Target, a NIPSNAP protein: MRLILALFILSFTSLSYGQLDQRISTMDFVQILNNNKKEVTYYYQNNWKVLRDMAIKKGYIESYQVLETPFNEEQPFEIILITTYANKEQYDQREDHFQELIKEKGALDLLNEKKPGDFRKTLFNREIVRHWETPHKNKR

Starting design, a 64-residue minibinder: MNFEDLSKQELDELAREYLLNMGPEEVLKAFIAVIDSDDDDEDNLEKKNYKKLVGAAARIFYLH

Here is the predicted structure of the unmutated complex.
Amino acid sequence: MRLILALFILSFTSLSYGQLDQRISTMDFVQILNNNKKEVTYYYQNNWKVLRDMAIKKGYIESYQVLETPFNEEQPFEIILITTYANKEQYDQREDHFQELIKEKGALDLLNEKKPGDFRKTLFNREIVRHWETPHKNKR
Amino acid sequence: MNFEDLSKQELDELAREYLLNMGPEEVLKAFIAVIDSDDDDEDNLEKKNYKKLVGAAARIFYLH
């Protein structure tokens, strides 16, 4: 009984210590190719966003964002894709979770005969983006 | 070579080169065949590498 209580107390202290913002995000920086903004917009709205909506419903991610920035010749990405995981456990399962979701969603929904490689390219990404604590995050 | 030892970026570059001419429908079919096999107990390096490569290709077309 005392050993079980001691293990339980240690678990509580670990949880208290981990109250810092535990979110982990991924970020993808995407270039639009060959003036194909229509194809890119349709592609992300009907595939990438759909997968993230499914992920939120299943509790696989906390949130997502699609951001747009003006074209810049030196850094030519125009779209930033952000997926936010609530904690490391959610993050560590992301490959298995999204493999399941891809299978469940099925084939890509494309605007026309152009393929993803024809109209967009991910220039680079960041796999581990940590969040600084936000004191009023849980208040409405 | 064991693709499990590659970084994610290195694997993604191989996937782009390998699947340069494949469409997303072919990638999806290959991906489903790999995950439906459910055969993680085999010590076949070539099959393990193929599974990782197809997974990377699916990520490129669906998640990026």

The site on the target combined helical residues (including Tyr43, Tyr44, Trp48, Leu51, Phe98, Gln99, Ile102 and Lys103), loop residues (including Gly106, Ala107 and Leu108) and strand residues (including Asp28, Arg120 and Thr122). The binder's second helix lay along the target from Gln99 to Leu108, while the end of its third helix and its terminal His64 reached the aromatic residues and the strands. All structures and outcomes described here were computed, and none was measured in a laboratory.

Mutations always refer to the binder. Each variant was compared with the current lead, the best design up to that point.

## Trial 1: Gly55Lys

When Gly55Lys was introduced into the starting design, predicted binding improved greatly. Gly55, in the third helix, had made no stable contact, whereas lysine packed against target Gln99. The binder's His64 lost its backbone hydrogen bond to target Arg120. The gain may reflect both the added packing and the removal of a glycine, which tends to destabilize helices. This variant became the current lead.

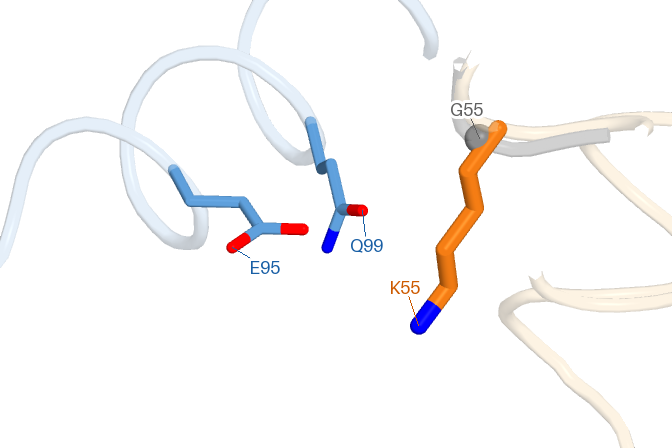
Gly55Lys beside target Glu95 and Gln99, with the old residue in gray, the new side chain in orange and target residues in blue. Each close-up shows one of several predicted models, with close polar atoms joined by dashes; a bond that most other predictions lack is treated as absent in the text.

## Trial 2: Leu28Glu

Leu28Glu made for a far worse predicted binder and was not kept. Leu28, in the second helix, had rested on target Gly106 and Ala107, and with glutamate the binder could not be placed reliably. That stretch of loop offers no positive charge, so it probably suits a nonpolar side chain better than a carboxylate.

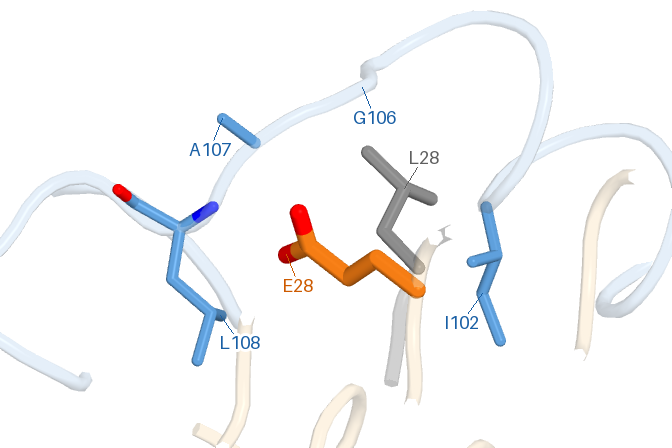
Leu28Glu, overlaid on the earlier design's pose, with target Ile102, Gly106, Ala107 and Leu108.

## Trial 3: Ala58Phe+Tyr62Phe

For the Ala58Phe+Tyr62Phe variant, modelled binding was far weaker than that of the current lead. Ala58 had only grazed target Ile102, while Tyr62 had packed against target Leu51, Ile102, Gly106 and Leu108 and hydrogen-bonded to the Gly106 backbone. The variant gave no dependable binding geometry. Crowding at position 58, loss of the tyrosine hydroxyl, or both could have been responsible.

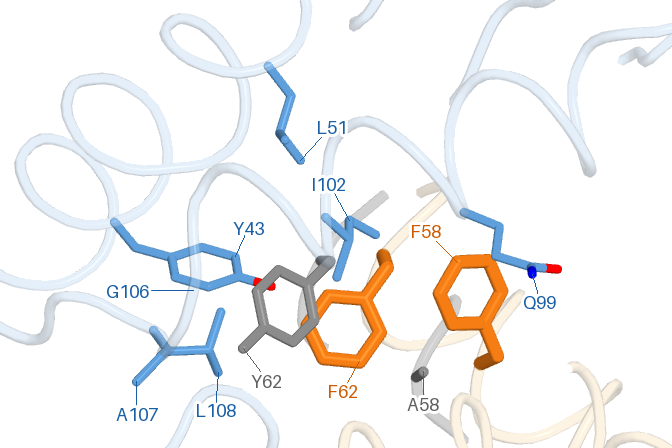
Ala58Phe+Tyr62Phe with target Leu51, Ile102, Gly106 and Leu108.

## Trial 4: Ile32Trp

Ile32Trp sharply weakened predicted binding. Ile32, in the second helix, had made only marginal contact with target Lys103, yet tryptophan left the binder's placement uncertain. The bulky indole may not have fitted beside the target helix, since a light contact need not imply spare room.

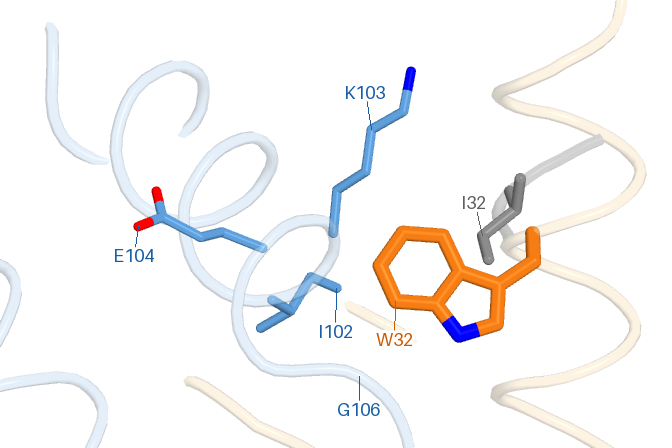
Ile32Trp with target Ile102, Lys103, Glu104 and Gly106.

## Trial 5: Phe31Lys

When Phe31Lys was introduced into the current lead, computed binding fell steeply. Phe31, in the second helix, had lain against target Gln99 and Ile102, and no well-defined complex emerged with lysine. A flexible, charged side chain was probably a poor substitute for an aromatic ring covering the nonpolar Ile102.

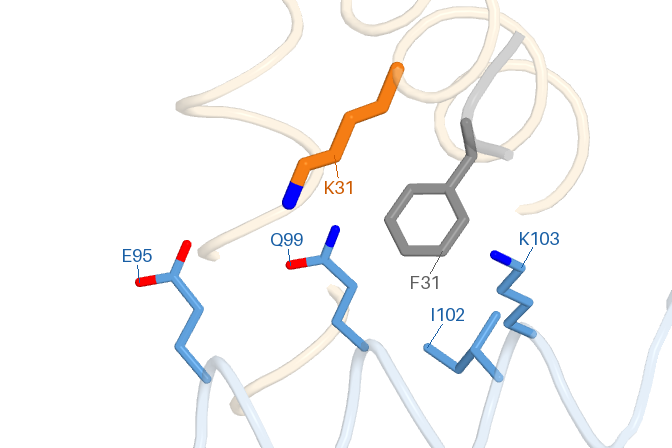
Phe31Lys with target Glu95, Gln99, Ile102 and Lys103.

## Trial 6: Lys55Thr+Phe61Val

Against the target, Lys55Thr+Phe61Val made for a much poorer binder in the prediction. Lys55 had packed against target Gln99, and Phe61 against target Leu108 and Pro116, with a backbone hydrogen bond to Tyr43. The variant could not be positioned with confidence. Both replacements are shorter and beta-branched, which could reduce packing and destabilize the third helix, but their effects were not separated.

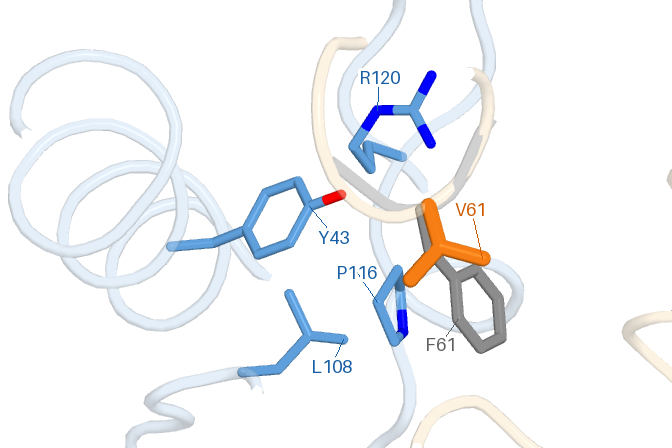
Phe61Val with target Tyr43, Leu108, Pro116 and Arg120.

## Trial 7: Asp36Ala

The Asp36Ala variant was predicted to bind more weakly than the current lead. Asp36, in the second helix, had formed a salt bridge with target Lys103, whereas alanine made no lasting contact. The charge pair therefore appeared to contribute, and aspartate was retained.

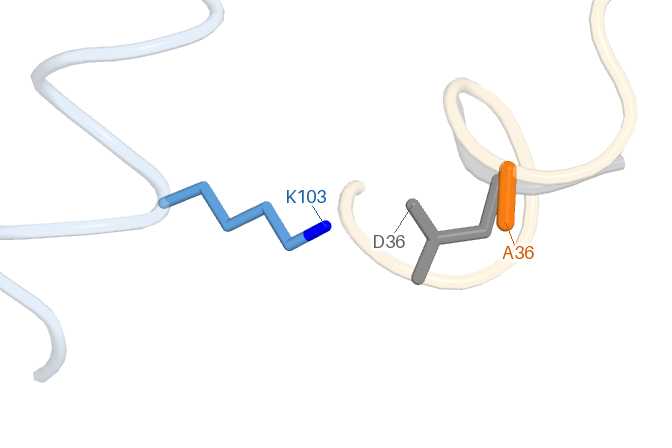
Asp36Ala with target Lys103.

## Trial 8: Met22Leu+Leu28Met

Met22Leu+Leu28Met greatly weakened modelled binding. Loop position 22 only brushed target Lys115 with either residue, while Met28 kept leucine's contact with target Gly106 but lost Ala107. Elsewhere, the binder's Phe31 and Tyr62 gained packing on target Lys103 and Ala107, respectively, and the backbone hydrogen bond to target Arg120 passed from binder Ile60 to His64. A poorer fit at position 28 is plausible, although Met22Leu may have contributed.

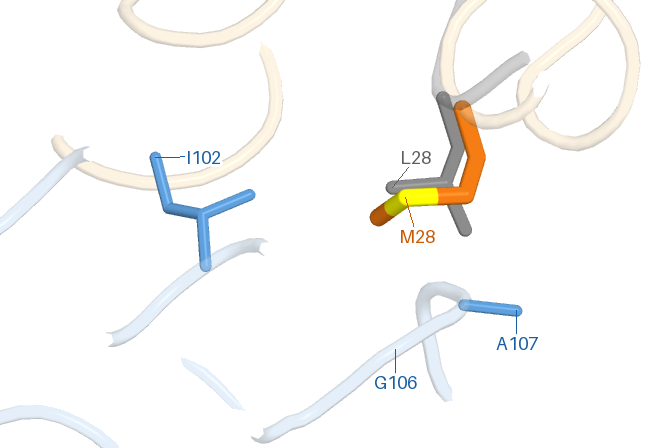
Leu28Met with target Ile102, Gly106 and Ala107.

## Trial 9: Arg59Met

When Arg59Met was introduced, predicted binding weakened. Arg59, in the third helix, had formed a salt bridge with target Glu95. Methionine instead packed against target Gln99 and Ile102, and the binder's Ile60 lost its backbone hydrogen bond to target Arg120. The added packing apparently did not make up for the lost polar interactions, and arginine stayed.

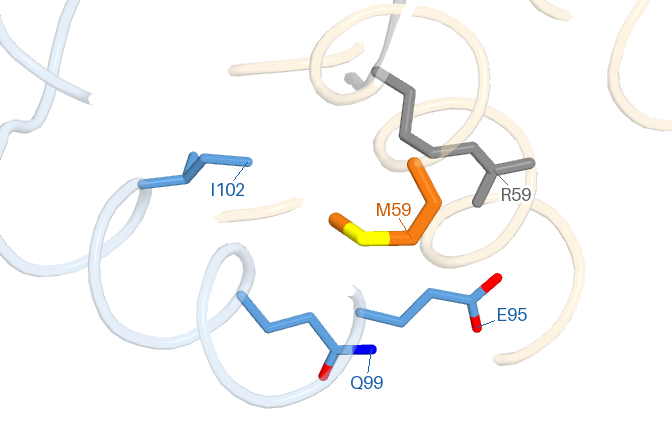
Arg59Met with target Glu95, Gln99 and Ile102.

## Trial 10: Leu28Val+Leu63Phe

Leu28Val+Leu63Phe made for a far worse computed binder, with no reliable arrangement on the target. Leu63 had packed against target Phe98 and Ile102 and made a backbone hydrogen bond to Trp48. Phenylalanine may have been too large there, or Val28 too short to cover target Gly106 and Ala107 as leucine had. Neither mutation was tested alone.

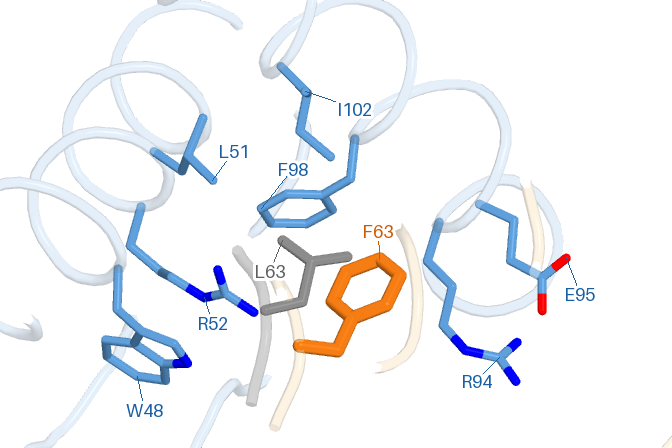
Leu63Phe with target Trp48, Leu51, Phe98 and Ile102.

## Trial 11: Leu20Glu+Met22His

For the Leu20Glu+Met22His variant, predicted binding was stronger than that of the current lead. Leu20, in the first helix, had no persistent target contact, whereas Glu20 lightly touched target Lys115. His22 grazed the same lysine, as methionine had. The backbone hydrogen bond to target Arg120 moved from binder Ile60 to His64. Attraction between glutamate and lysine may have helped, but such faint contacts neither explain the gain well nor single out one mutation. Both were carried forward.

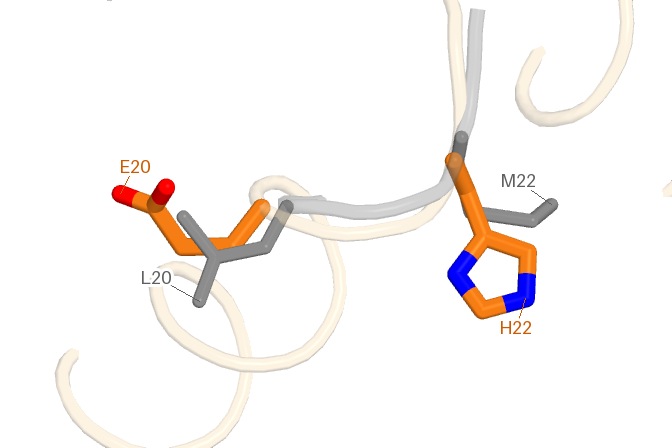
Leu20Glu+Met22His, with no target residue near enough to be drawn.

## Trial 12: Leu28Glu+Phe31Tyr

Leu28Glu+Phe31Tyr severely weakened expected binding. The packing of Leu28 on target Gly106 and Ala107, and of Phe31 on target Gln99 and Ile102, gave way to an ill-defined complex. Leu28Glu alone had done similar damage earlier, so this result said little about tyrosine at position 31.

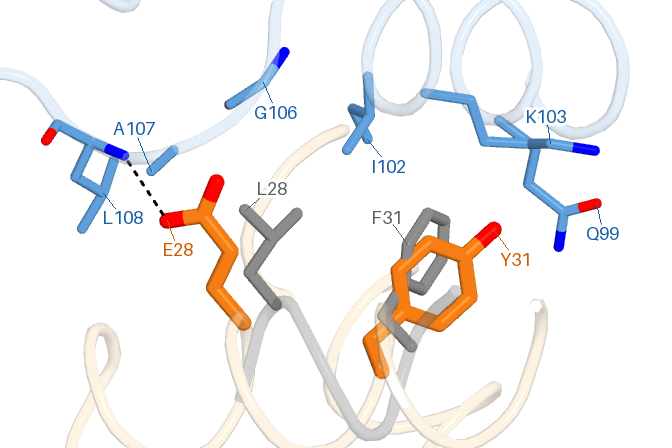
Leu28Glu+Phe31Tyr with target Gln99, Ile102, Gly106 and Ala107.

## Trial 13: His64Gln

When His64Gln was introduced, predicted binding was essentially unchanged. Glutamine gave up histidine's packing and hydrogen bond with target Asp28, but kept backbone hydrogen bonds to target Tyr44 and Arg120 and bonded to Thr122 through its side chain. Among other shifts, the binder's Lys55 traded packing on target Gln99 for a salt bridge with Glu95, and binder Glu20 gained a backbone hydrogen bond to target Lys115. The Asp28 contact thus seemed replaceable, although the current lead kept histidine.

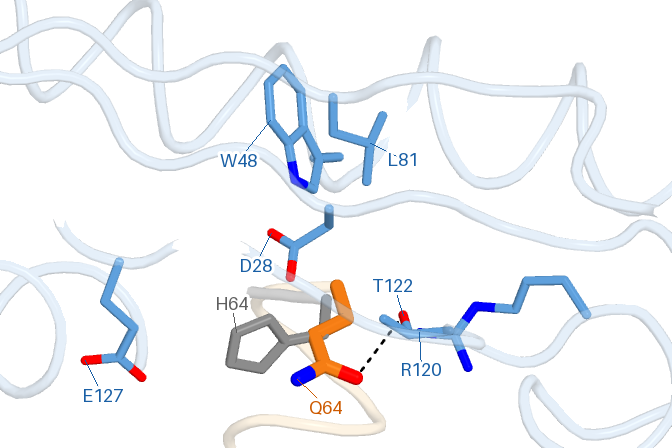
His64Gln with target Asp28, Trp48, Arg120 and Thr122.

## Trial 14: Tyr62Arg

Tyr62Arg made for a much worse modelled binder. In the current lead, Tyr62 had sat among target Leu51, Ile102, Lys105, Gly106 and Leu108, hydrogen-bonding to the backbones of Gly106 and Leu108. Arginine instead formed a salt bridge with target Glu127, and the binder shifted. Its Pro24 and Leu28 left target Leu108 and Gly106, respectively, and its Glu25 paired with target Lys115. The largely nonpolar pocket probably could not accommodate a charge in place of the ring.

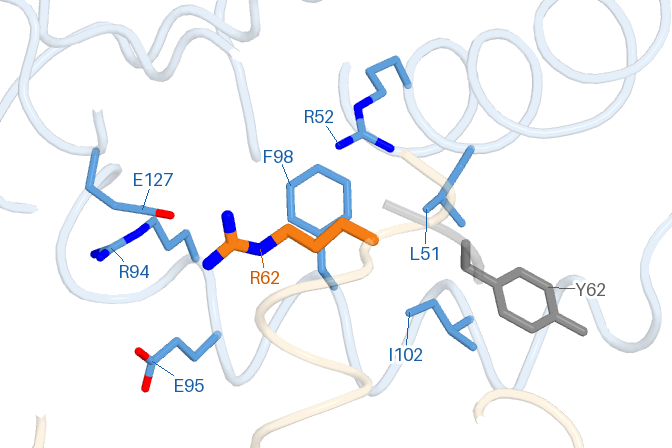
Tyr62Arg with target Leu51, Phe98, Ile102 and Glu127.

## Trial 15: Phe61Leu

The Phe61Leu variant was predicted to bind more strongly than the current lead. Leucine preserved the packing on target Leu108 and Pro116 and the backbone hydrogen bond to Tyr43, while the bond to target Arg120 moved from the backbone of binder His64 to that of Ile60. These similar contacts do not explain the gain, though leucine may have fitted the nonpolar surface more easily than a rigid ring. The mutation joined the current lead.

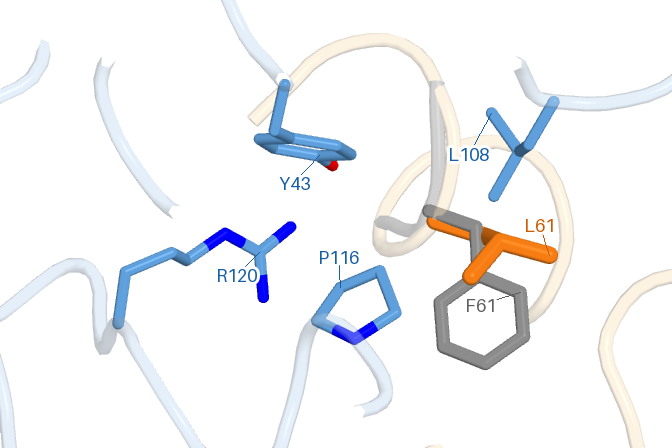
Phe61Leu with target Tyr43, Leu108, Pro116 and Arg120.

## Trial 16: Leu63Asp+His64Leu

Leu63Asp+His64Leu greatly weakened computed binding. Asp63 left leucine's place on target Phe98 and Ile102, instead contacting Leu81, hydrogen-bonding to Tyr44 and Thr122 and forming a salt bridge with Arg120. Leu64 packed against target Phe98 and lost histidine's hydrogen bonds, and the binder's Tyr62 lost its bond to the target Gly106 backbone. The last two residues had roughly exchanged roles, possibly at the cost of strain or of partly burying a charge.

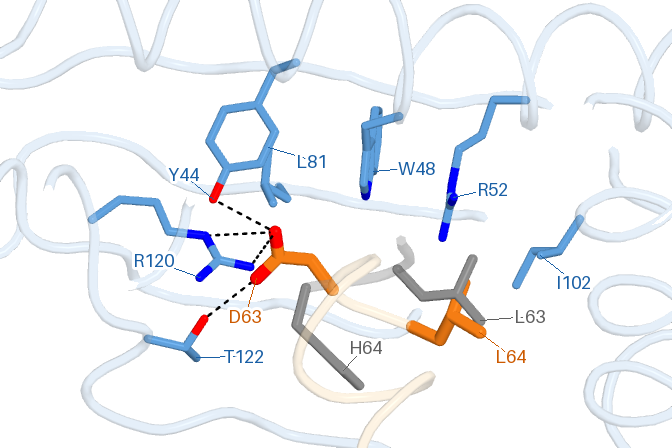
Leu63Asp+His64Leu with target Tyr44, Trp48, Leu81, Ile102, Arg120 and Thr122.

## Trial 17: Gly23Gln

When Gly23Gln was introduced, modelled binding stayed about the same. The loop glycine had no regular target contact, and glutamine only skimmed target Lys115. The binder's Leu19, Glu20 and His22 gained backbone hydrogen bonds to that lysine, which perhaps added little because water competes well for a flexible, charged group. The mutation was not adopted.

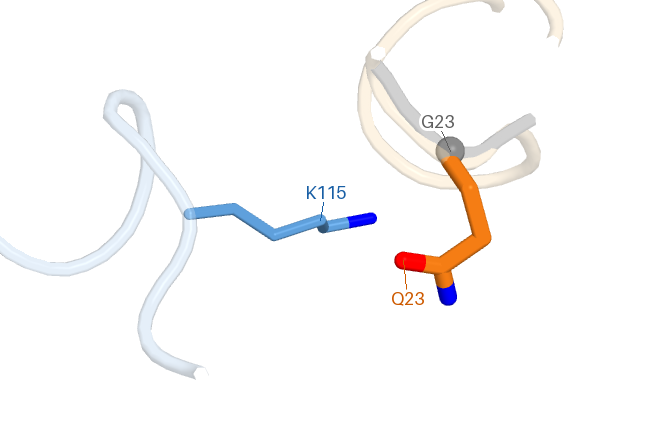
Gly23Gln with target Lys115.

## Trial 18: Ala58Leu

Ala58Leu made for a worse predicted binder. Leucine packed against target Ile102, which alanine had scarcely reached, but the binder's Phe31, Ile32 and Tyr62 lost packing on target Ile102, Lys103 and Gly106, respectively. A larger residue at this third-helix position probably displaced its neighbors, an interpretation also consistent with the earlier variant containing Ala58Phe.

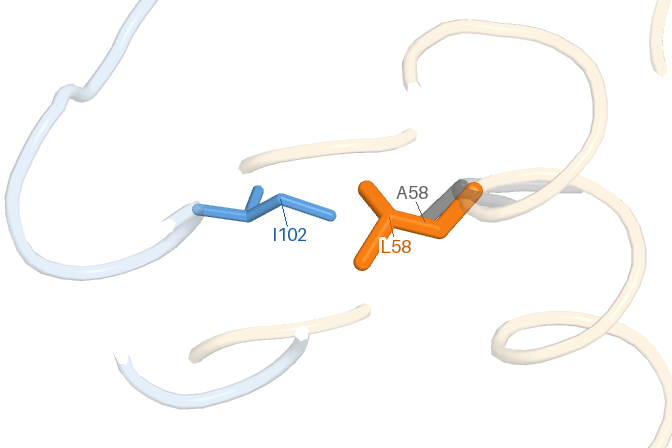
Ala58Leu with target Ile102.

## Trial 19: Leu61Pro+His64Tyr

For the Leu61Pro+His64Tyr variant, expected binding was far weaker than that of the current lead. Pro61 retained contact with target Tyr43 and Leu108 but lost Pro116. Tyr64 still packed against target Asp28 but no longer hydrogen-bonded to it or to Thr122, and it took over the backbone bond to target Arg120 from binder Ile60. The binder's Pro24 and Ile32 also lost packing on target Lys115 and Lys103, respectively. Proline may have distorted the third helix, but a cost from tyrosine could not be excluded.

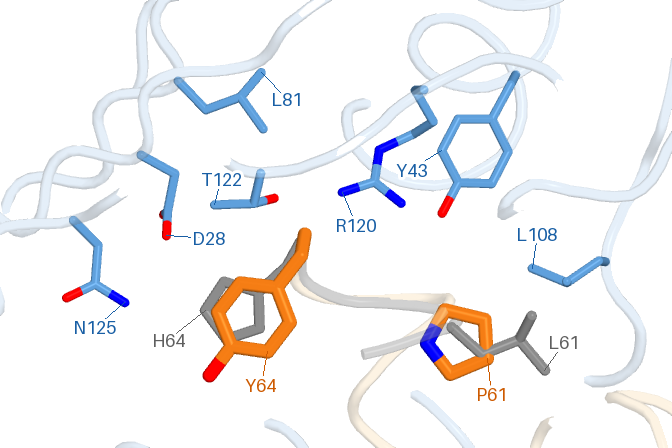
Leu61Pro+His64Tyr with target Asp28, Tyr43, Leu108, Arg120 and Thr122.

## The resulting design and the target's preferences

The best design of the series carried Leu20Glu+Met22His+Gly55Lys+Phe61Leu. It was predicted to bind far better than the starting design, and its interface was modelled with confidence.

Its sequence: MNFEDLSKQELDELAREYLENHGPEEVLKAFIAVIDSDDDDEDNLEKKNYKKLVKAAARILYLH

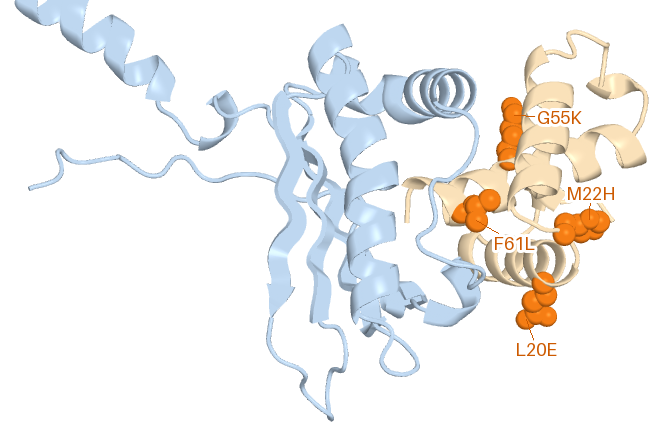
The whole final complex, with the target in pale blue, the binder in pale orange and side chains that differ from the start as orange spheres.

The predictions favored a closely fitted, largely nonpolar core. On the binder's second helix, this meant leucine at 28 against target Gly106 and Ala107, and phenylalanine at 31 against Gln99 and Ile102. On the third helix, it meant leucine at 61 against target Leu108 and Pro116, and tyrosine at 62, whose ring can pack while its hydroxyl bonds to the target loop backbone. Leucine at 63 covered target Phe98 and Ile102, although it was only varied alongside other mutations.

Around that core, the predictions favored aspartate at binder position 36 for target Lys103, arginine at 59 for target Glu95, and lysine over glycine at 55, beside target Gln99. The binder's Glu20 and His22 were supported only as a pair. Position 64 accepted either histidine or glutamine, both polar and both making backbone hydrogen bonds, and position 23 also tolerated glutamine.

The predictions argued against the charged residues tried at binder positions 28, 31 and 62, and against added bulk at 32 and 58. Less directly, they disfavored valine or proline at 61 and aspartate or phenylalanine at 63. Overall, they favored preserving the nonpolar fit and its flanking salt bridges over gaining new contacts at their expense.